Designing a nanobody against Erythrobacter glutathione peroxidase

The target is glutathione peroxidase from Erythrobacter, or possibly one domain of it: MSDEKSNDVPPDHLSVNPRSPAFDAEVLQRGVGIRFKDRVRTDIEEYSISEGWVRVQAGKTVDRKGQPLTIKLTGPVEAWYEDLGDNPPVAKKE

The starting binder is this nanobody, numbered sequentially along its chain: QVQLVETGGGLVQPGGSLRLSCTASGFSFMYPIMTWYRQAPGKQRELVAVINLLSGRTNYTDSVRGRFTISRDNTKNMVYLQMNSLKPEDTAVYYCNVRGSDSWGQGTQVTVSS

Backbone model:
Amino acid sequence: MSDEKSNDVPPDHLSVNPRSPAFDAEVLQRGVGIRFKDRVRTDIEEYSISEGWVRVQAGKTVDRKGQPLTIKLTGPVEAWYEDLGDNPPVAKKE
Amino acid sequence: QVQLVETGGGLVQPGGSLRLSCTASGFSFMYPIMTWYRQAPGKQRELVAVINLLSGRTNYTDSVRGRFTISRDNTKNMVYLQMNSLKPEDTAVYYCNVRGSDSWGQGTQVTVSS
């Protein structure tokens, strides 16, 4: 069924920071590919597809709790699961 | 800003074993896919093995399946490639990388020769 495959996408909001309400270990364990402004990125720490932003590491700087400091960048975000093989369904803003 | 260091290469006789090590930093766990590649003289770089650092799932190119094992040590931030039953065809410079990264380390030379 095409609906089942097209619905297997990452959530709208996701963070690798365990202190974030958007943290989800089961989602992260699948691997999440992210395209920001039409380029695949490997440095995304958090994203929101509907709001159109990502957070990226700000160098090697960490906060008081040892988590990387991040900066927010605005632009189009797309995400997919890395465990679905070729041509996975892509979450993006309509 | 991905930083990669490969070690553990050397000269070994056919049938021998080596363990390669990789330290990688500067990438996000949203994209937790580490890959070993190799490049023989005059050939294109080819995929050897893949591991998901969070799930532990692995995969291999057919020519090494059953002989090579990719693994990780989260306490040391290390990824390994155990290479058993080495053949002359495995001679190459071996590289680790994060999937999608344009940054490469120096690699480590593996030479299988009698």

Every structure and every change in binding described here is a computed prediction, not a measurement.

Step 1. Ile33 lies in the binder's CDR1, and its contacts are unknown because the starting design cannot be placed reliably on the target. Would p.Ile33His change predicted binding? Result: Yes, it becomes much stronger. The binder now settles into a defined position, with His33 grazing the target's Gln29, Arg30 and Gly31. A polar ring may suit this polar end of a helix better than a hydrocarbon does, though such light contacts hardly explain the size of the gain. His33 is carried forward.

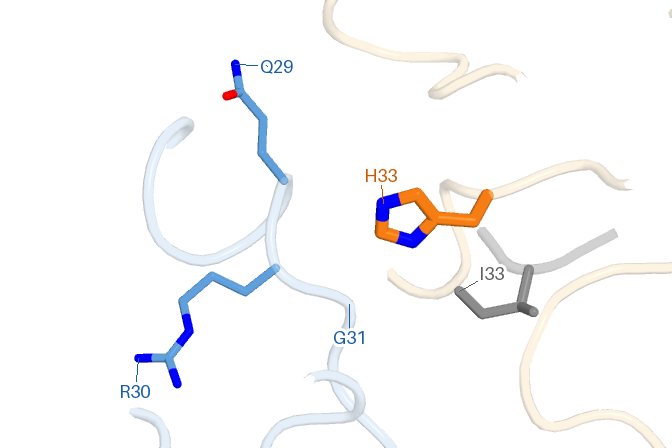
The p.Ile33His site with target Gln29, Arg30 and Gly31, showing the old side chain in gray, the new one in orange and target residues in blue. The close-ups each come from a single predicted structure, whose polar contacts are dashed; the discussion ignores those that don't recur across predictions.

Step 2. The binder's Pro32, in CDR1, rests against the target's Gln29 and Gly31. What effect does p.Pro32Gly have on predicted affinity? Result: It decreases sharply. The variant has no dependable placement on the target. Glycine removes both the ring's contact surface and its restraint on the backbone, which probably loosens the loop.

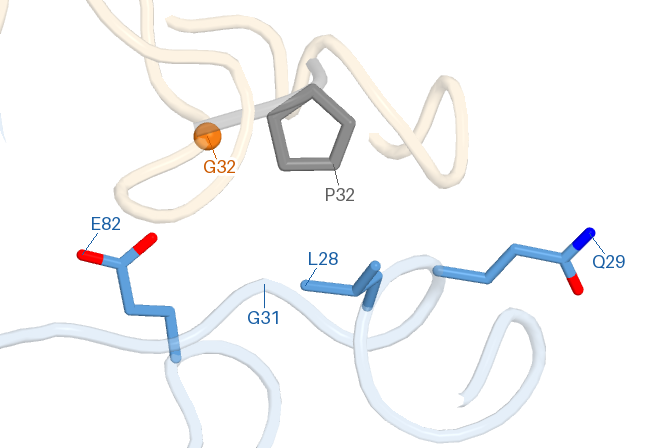
The p.Pro32Gly site with target Leu28, Gln29, Gly31 and Glu82.

Step 3. In CDR2, the binder's Asn52 hydrogen-bonds to the backbone of target Gln29. Is the binder predicted to be improved by p.Asn52Gln? Result: It appears not; modelled binding worsens greatly. How the two proteins meet becomes uncertain. Glutamine keeps the amide but holds it one carbon farther out, which may spoil the geometry of the hydrogen bond.

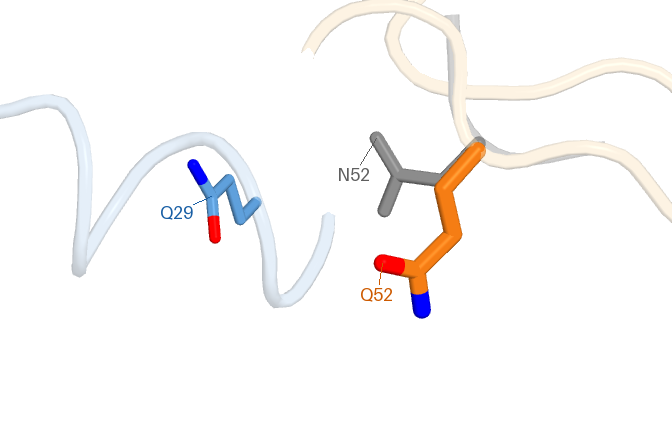
The p.Asn52Gln variant laid onto the earlier design's pose, with target Gln29.

Step 4. Phe27, in the binder's CDR1, lies against target Thr42, and its backbone hydrogen-bonds to target Gln57. Does the p.Phe27Arg variant gain or lose predicted affinity compared with the best design so far? Result: It loses a great deal. No trustworthy arrangement of the complex emerges. A flexible, charged arginine is probably a poor substitute for a flat ring against the threonine, and the ring may also help shape CDR1.

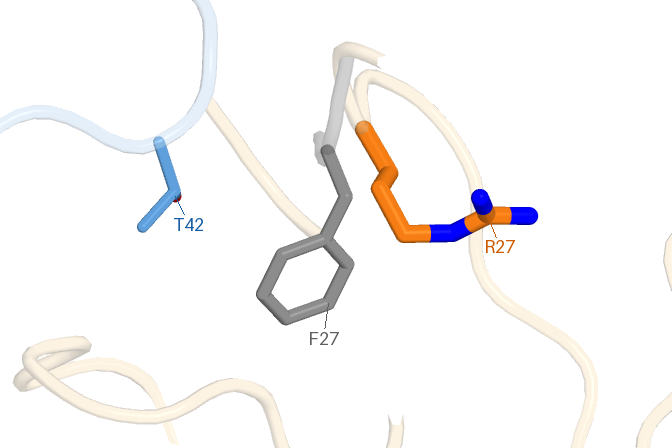
The p.Phe27Arg site with target Thr42.

Step 5. The binder's Leu54, in CDR2, nestles against Leu28 and Gln29 of the target helix. Would p.Leu54Gly leave the modelled binding any different? Result: Yes, far weaker. The binder no longer finds a well-defined position. With the side chain gone, a hydrophobic contact between the two leucines is presumably lost.

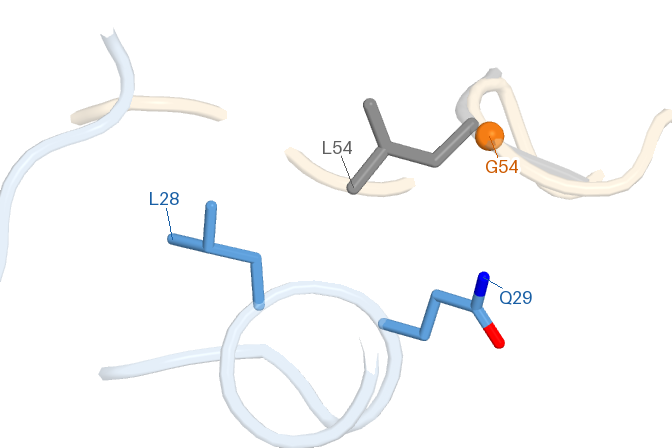
The p.Leu54Gly variant laid onto the earlier design's pose, with target Leu28 and Gln29.

Step 6. Next door in CDR2, the binder's Ser55 only brushes target Gln29. How does p.Ser55Gly affect computed affinity? Result: It falls steeply. The variant cannot be placed with any assurance. So faint a contact does not explain the loss; added flexibility in the loop that holds Asn52 and Leu54 is one possibility.

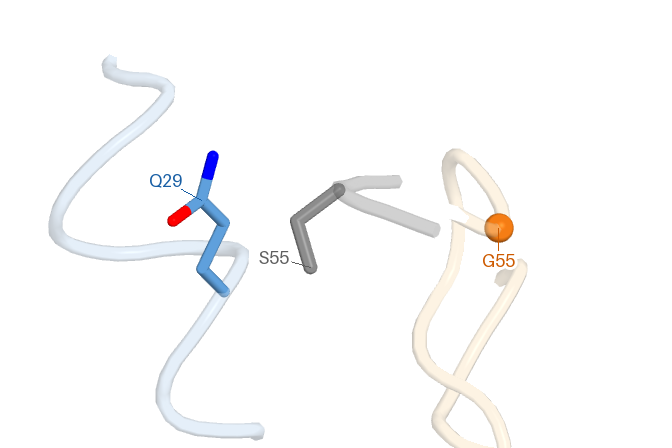
The p.Ser55Gly variant laid onto the earlier design's pose, with target Gln29.

Step 7. The binder's Met30, in CDR1, sits among the target's Leu14, Val16, Val32, Ile34 and Tyr47, and forms a backbone-to-backbone hydrogen bond with Val32. Is p.Met30Phe expected to improve the binder? Result: It appears not; predicted binding is much worse. The complex loses its defined arrangement. Both side chains are hydrophobic, so shape is the likely cause: methionine can bend to fit this pocket, whereas a broad, rigid ring may not fit.

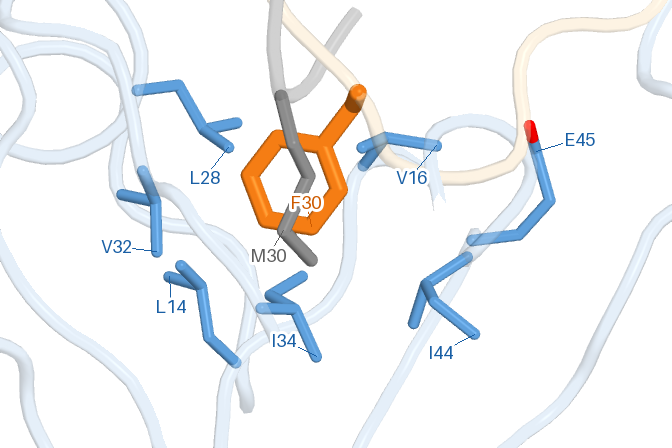
The p.Met30Phe variant laid onto the earlier design's pose, with target Leu14, Val16, Leu28, Val32, Ile34, Ile44 and Glu45.

Step 8. The binder's Pro32 still leans on target Gln29 and Gly31. Does p.Pro32Trp gain or lose predicted affinity? Result: It loses heavily. Again there is no reliable placement. Tryptophan may be too bulky for so close an approach to the target and, like glycine, it lacks proline's hold on the backbone.

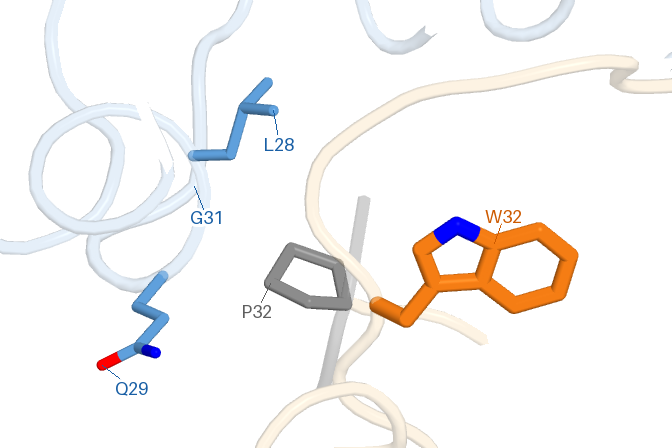
The p.Pro32Trp variant laid onto the earlier design's pose, with target Leu28, Gln29 and Gly31.

Step 9. Tyr31, in the binder's CDR1, presses on target Gly33 and Thr42 and hydrogen-bonds to the backbone of target Arg41. Would p.Tyr31Ser alter predicted binding relative to the best design so far? Result: Yes, it is much stronger. Ser31 keeps only the Thr42 contact, and the binder's Phe29 loses its packing against target Val16. However, the binder's Met30 now also reaches target Ile44 and Glu46, and its His33 hydrogen-bonds to target Glu82. The smaller side chain seems to let the neighbouring residues seat better. Ser31 is carried forward with His33.

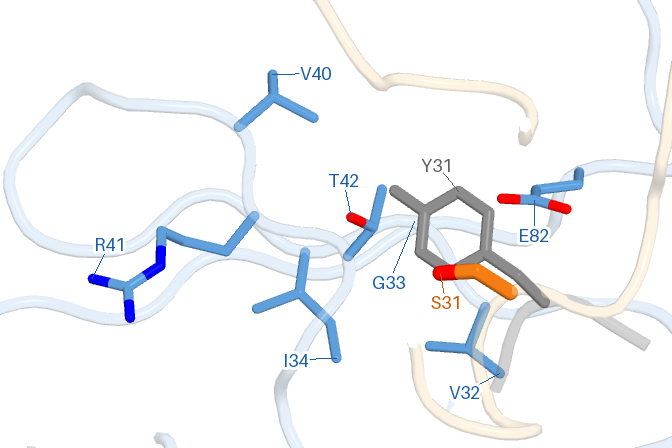
The p.Tyr31Ser site with target Val32, Gly33, Ile34, Val40, Arg41, Thr42 and Glu82.

Step 10. The binder's Gly26, in CDR1, lightly touches target Thr42, Asp43 and Gln57. What does p.Gly26Pro do to predicted affinity? Result: It decreases greatly. The binder sits differently on the target, and Pro26 makes no lasting contact. Proline cannot adopt many of the backbone angles open to glycine, so it may reshape the start of the loop.

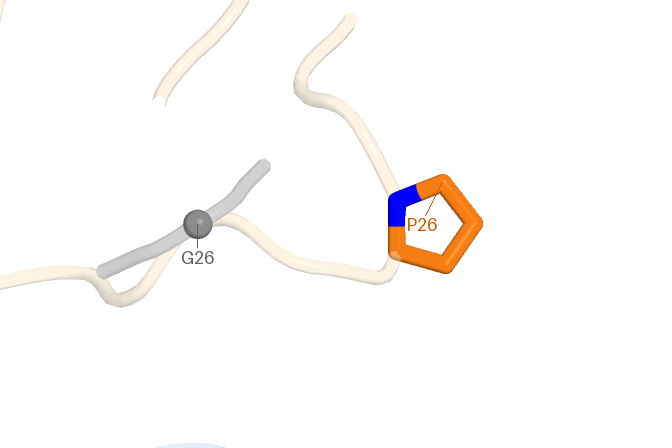
The p.Gly26Pro site with the old binder laid onto the new pose and no target residue close enough to be drawn.

Step 11. The same Gly26 remains at the fringe of target Thr42, Asp43 and Gln57. Is the binder predicted to be improved by p.Gly26Ser? Result: It appears not; computed binding is far weaker. Ser26 grazes only Gln57. The binder's Met30 gains contact with target Val32 but loses Glu46, and its Ser31 gains a hydrogen bond to the Val32 backbone. These shifts do not clearly explain the loss, but together with the proline result they suggest that the loop needs glycine's backbone freedom here.

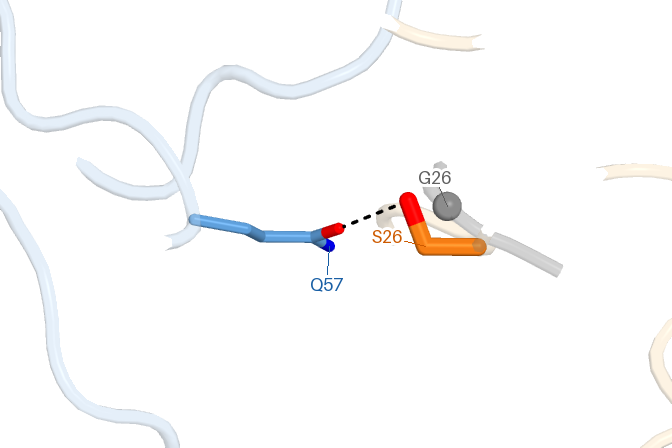
The p.Gly26Ser site with target Gln57.

Step 12. The binder's Asn52 retains its hydrogen bond to the backbone of target Gln29. Does the p.Asn52Ile variant gain or lose modelled affinity? Result: It loses by a wide margin. Its position on the target becomes unclear. Isoleucine is close to asparagine in size, but its side chain cannot hydrogen-bond. Given the glutamine result, this site probably needs both a polar group and the correct reach.

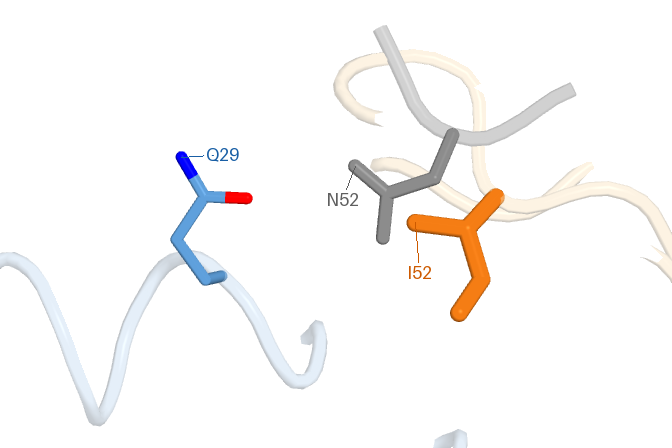
The p.Asn52Ile site with target Gln29.

Step 13. In the best design so far, the binder's Pro32 rests on target Gly31. Would p.Pro32Ala make any difference to predicted binding? Result: Yes, it is weaker. The binder keeps a defined position, but Ala32 only skims target Leu28, Gly31 and Glu82. Alanine may partly stand in for the compact ring without stiffening the loop. The loss is milder than with glycine or tryptophan, although those were tried before Ser31 was in place.

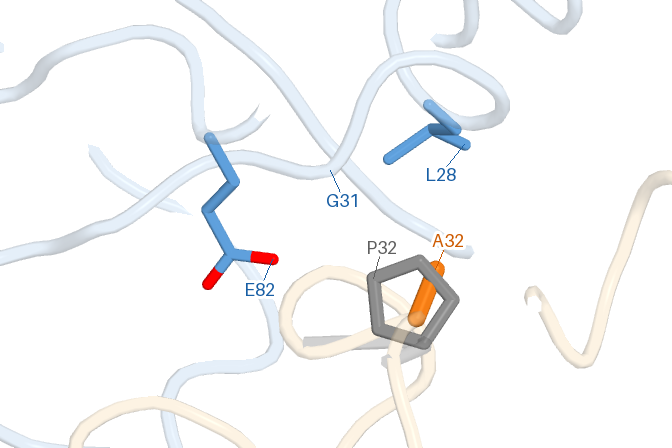
The p.Pro32Ala site with target Leu28, Gly31 and Glu82.

Step 14. Ser101, in the binder's CDR3, makes slight contact with target Thr42. How does p.Ser101Ile affect expected affinity? Result: It drops markedly. Ile101 sits more firmly against Thr42, but two hydrogen bonds disappear: binder Phe27's backbone to target Gln57, and binder His33 to target Glu82. The added bulk may nudge the binder out of line, costing more than the local contact gains.

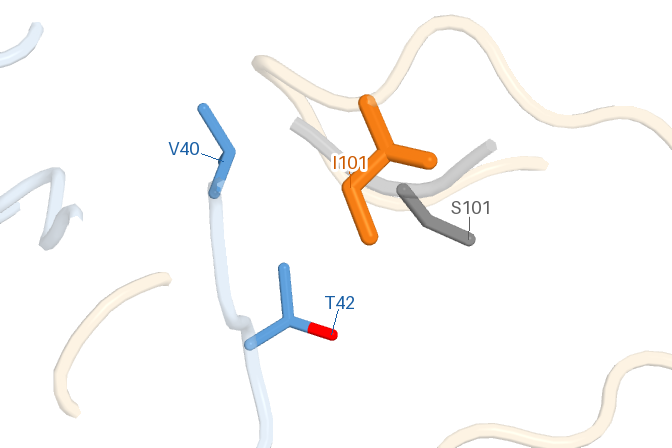
The p.Ser101Ile site with target Val40 and Thr42.

Step 15. The binder's Phe29, in CDR1, just reaches target Val16 and Leu28. Is p.Phe29Met predicted to improve the binder? Result: It appears so; modelled binding strengthens. Met29 touches the same two residues just as lightly, so the contacts do not account for the gain. A flexible hydrophobic chain may simply be easier to accommodate than a ring. Met29 is carried forward with Ser31 and His33.

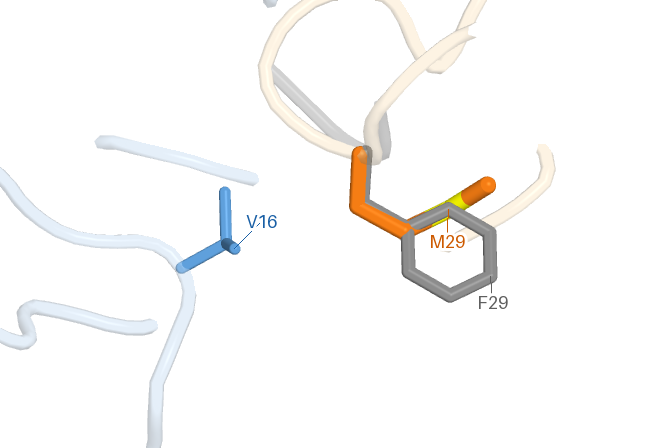
The p.Phe29Met site with target Val16.

Step 16. The binder's Ser31 lies against target Thr42. Does p.Ser31Arg gain or lose predicted affinity compared with the best design so far? Result: It loses affinity. Arg31 keeps the Thr42 contact and forms a salt bridge with target Glu82. The binder's Val2 and the backbone of its Gly26 also engage Thr42, and its Met29 closes in on target Val16. Yet binder His33 and Arg99 both lose their hydrogen bonds to Glu82, and binder Ser28 loses its packing against target Asp43. Arginine seems to displace Glu82's existing partners and, like tyrosine, may be too large here.

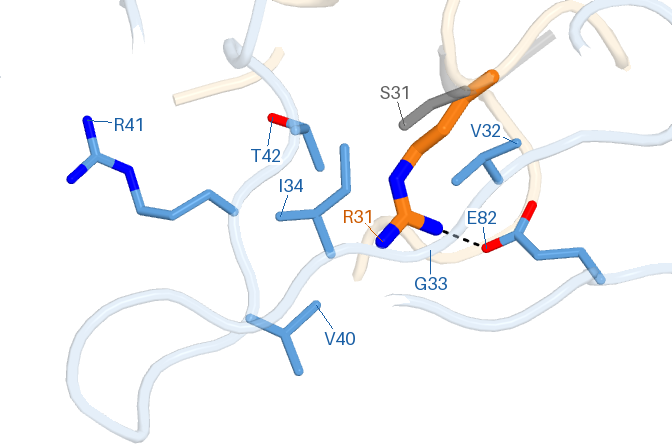
The p.Ser31Arg site with target Val32, Gly33, Ile34, Val40, Arg41, Thr42 and Glu82.

The best design overall comes from step 15 and carries p.Phe29Met+p.Tyr31Ser+p.Ile33His. It has a confidently modelled interface and is predicted to bind far better than the starting design. Its sequence is: QVQLVETGGGLVQPGGSLRLSCTASGFSMMSPHMTWYRQAPGKQRELVAVINLLSGRTNYTDSVRGRFTISRDNTKNMVYLQMNSLKPEDTAVYYCNVRGSDSWGQGTQVTVSS

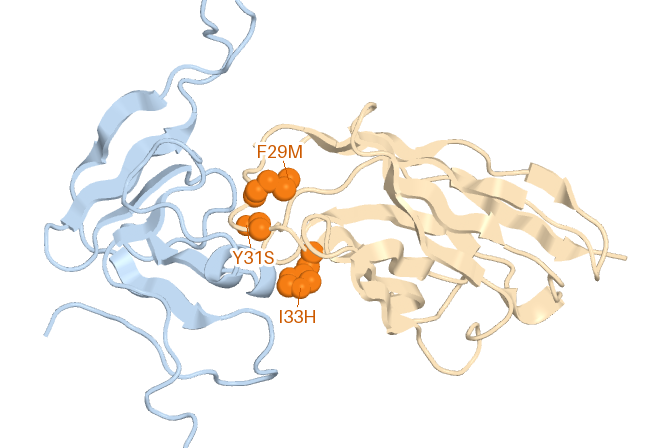
The whole final complex, with the target in pale blue, the binder in pale orange and the side chains that differ from the start as orange spheres.

The predictions favor an interface carried mainly by CDR1. The binder's Met30 supplies a flexible hydrophobic side chain to the pocket formed by target Leu14, Ser15, Val16, Ile34 and Tyr47, while its backbone pairs with target Val32. Around target Thr42, the binder does best with aromatic Phe27 and small Ser31. Its Ser28, never varied, hydrogen-bonds to the backbones of target Thr42 and Ile44 and lies against Asp43. Glycine at binder position 26 and proline at 32 appear to maintain the loop's shape, and methionine is preferred to phenylalanine at 29.

At the target helix, the predictions favor the short amide of binder Asn52 for the Gln29 backbone and hydrophobic Leu54 against Leu28 and Gln29. Target Glu82 takes hydrogen bonds from binder His33 and, at its backbone, from binder Arg99. That arginine and Val98, which rests on target Thr42, are untested.

The predictions argue against large side chains at binder positions 31, 32 and 101, phenylalanine at 30, arginine at 27, glycine at 32, 54 or 55, and the replacements tried for Gly26 and Asn52. They also caution against adding a contact, even a salt bridge, at the cost of hydrogen bonds already in place.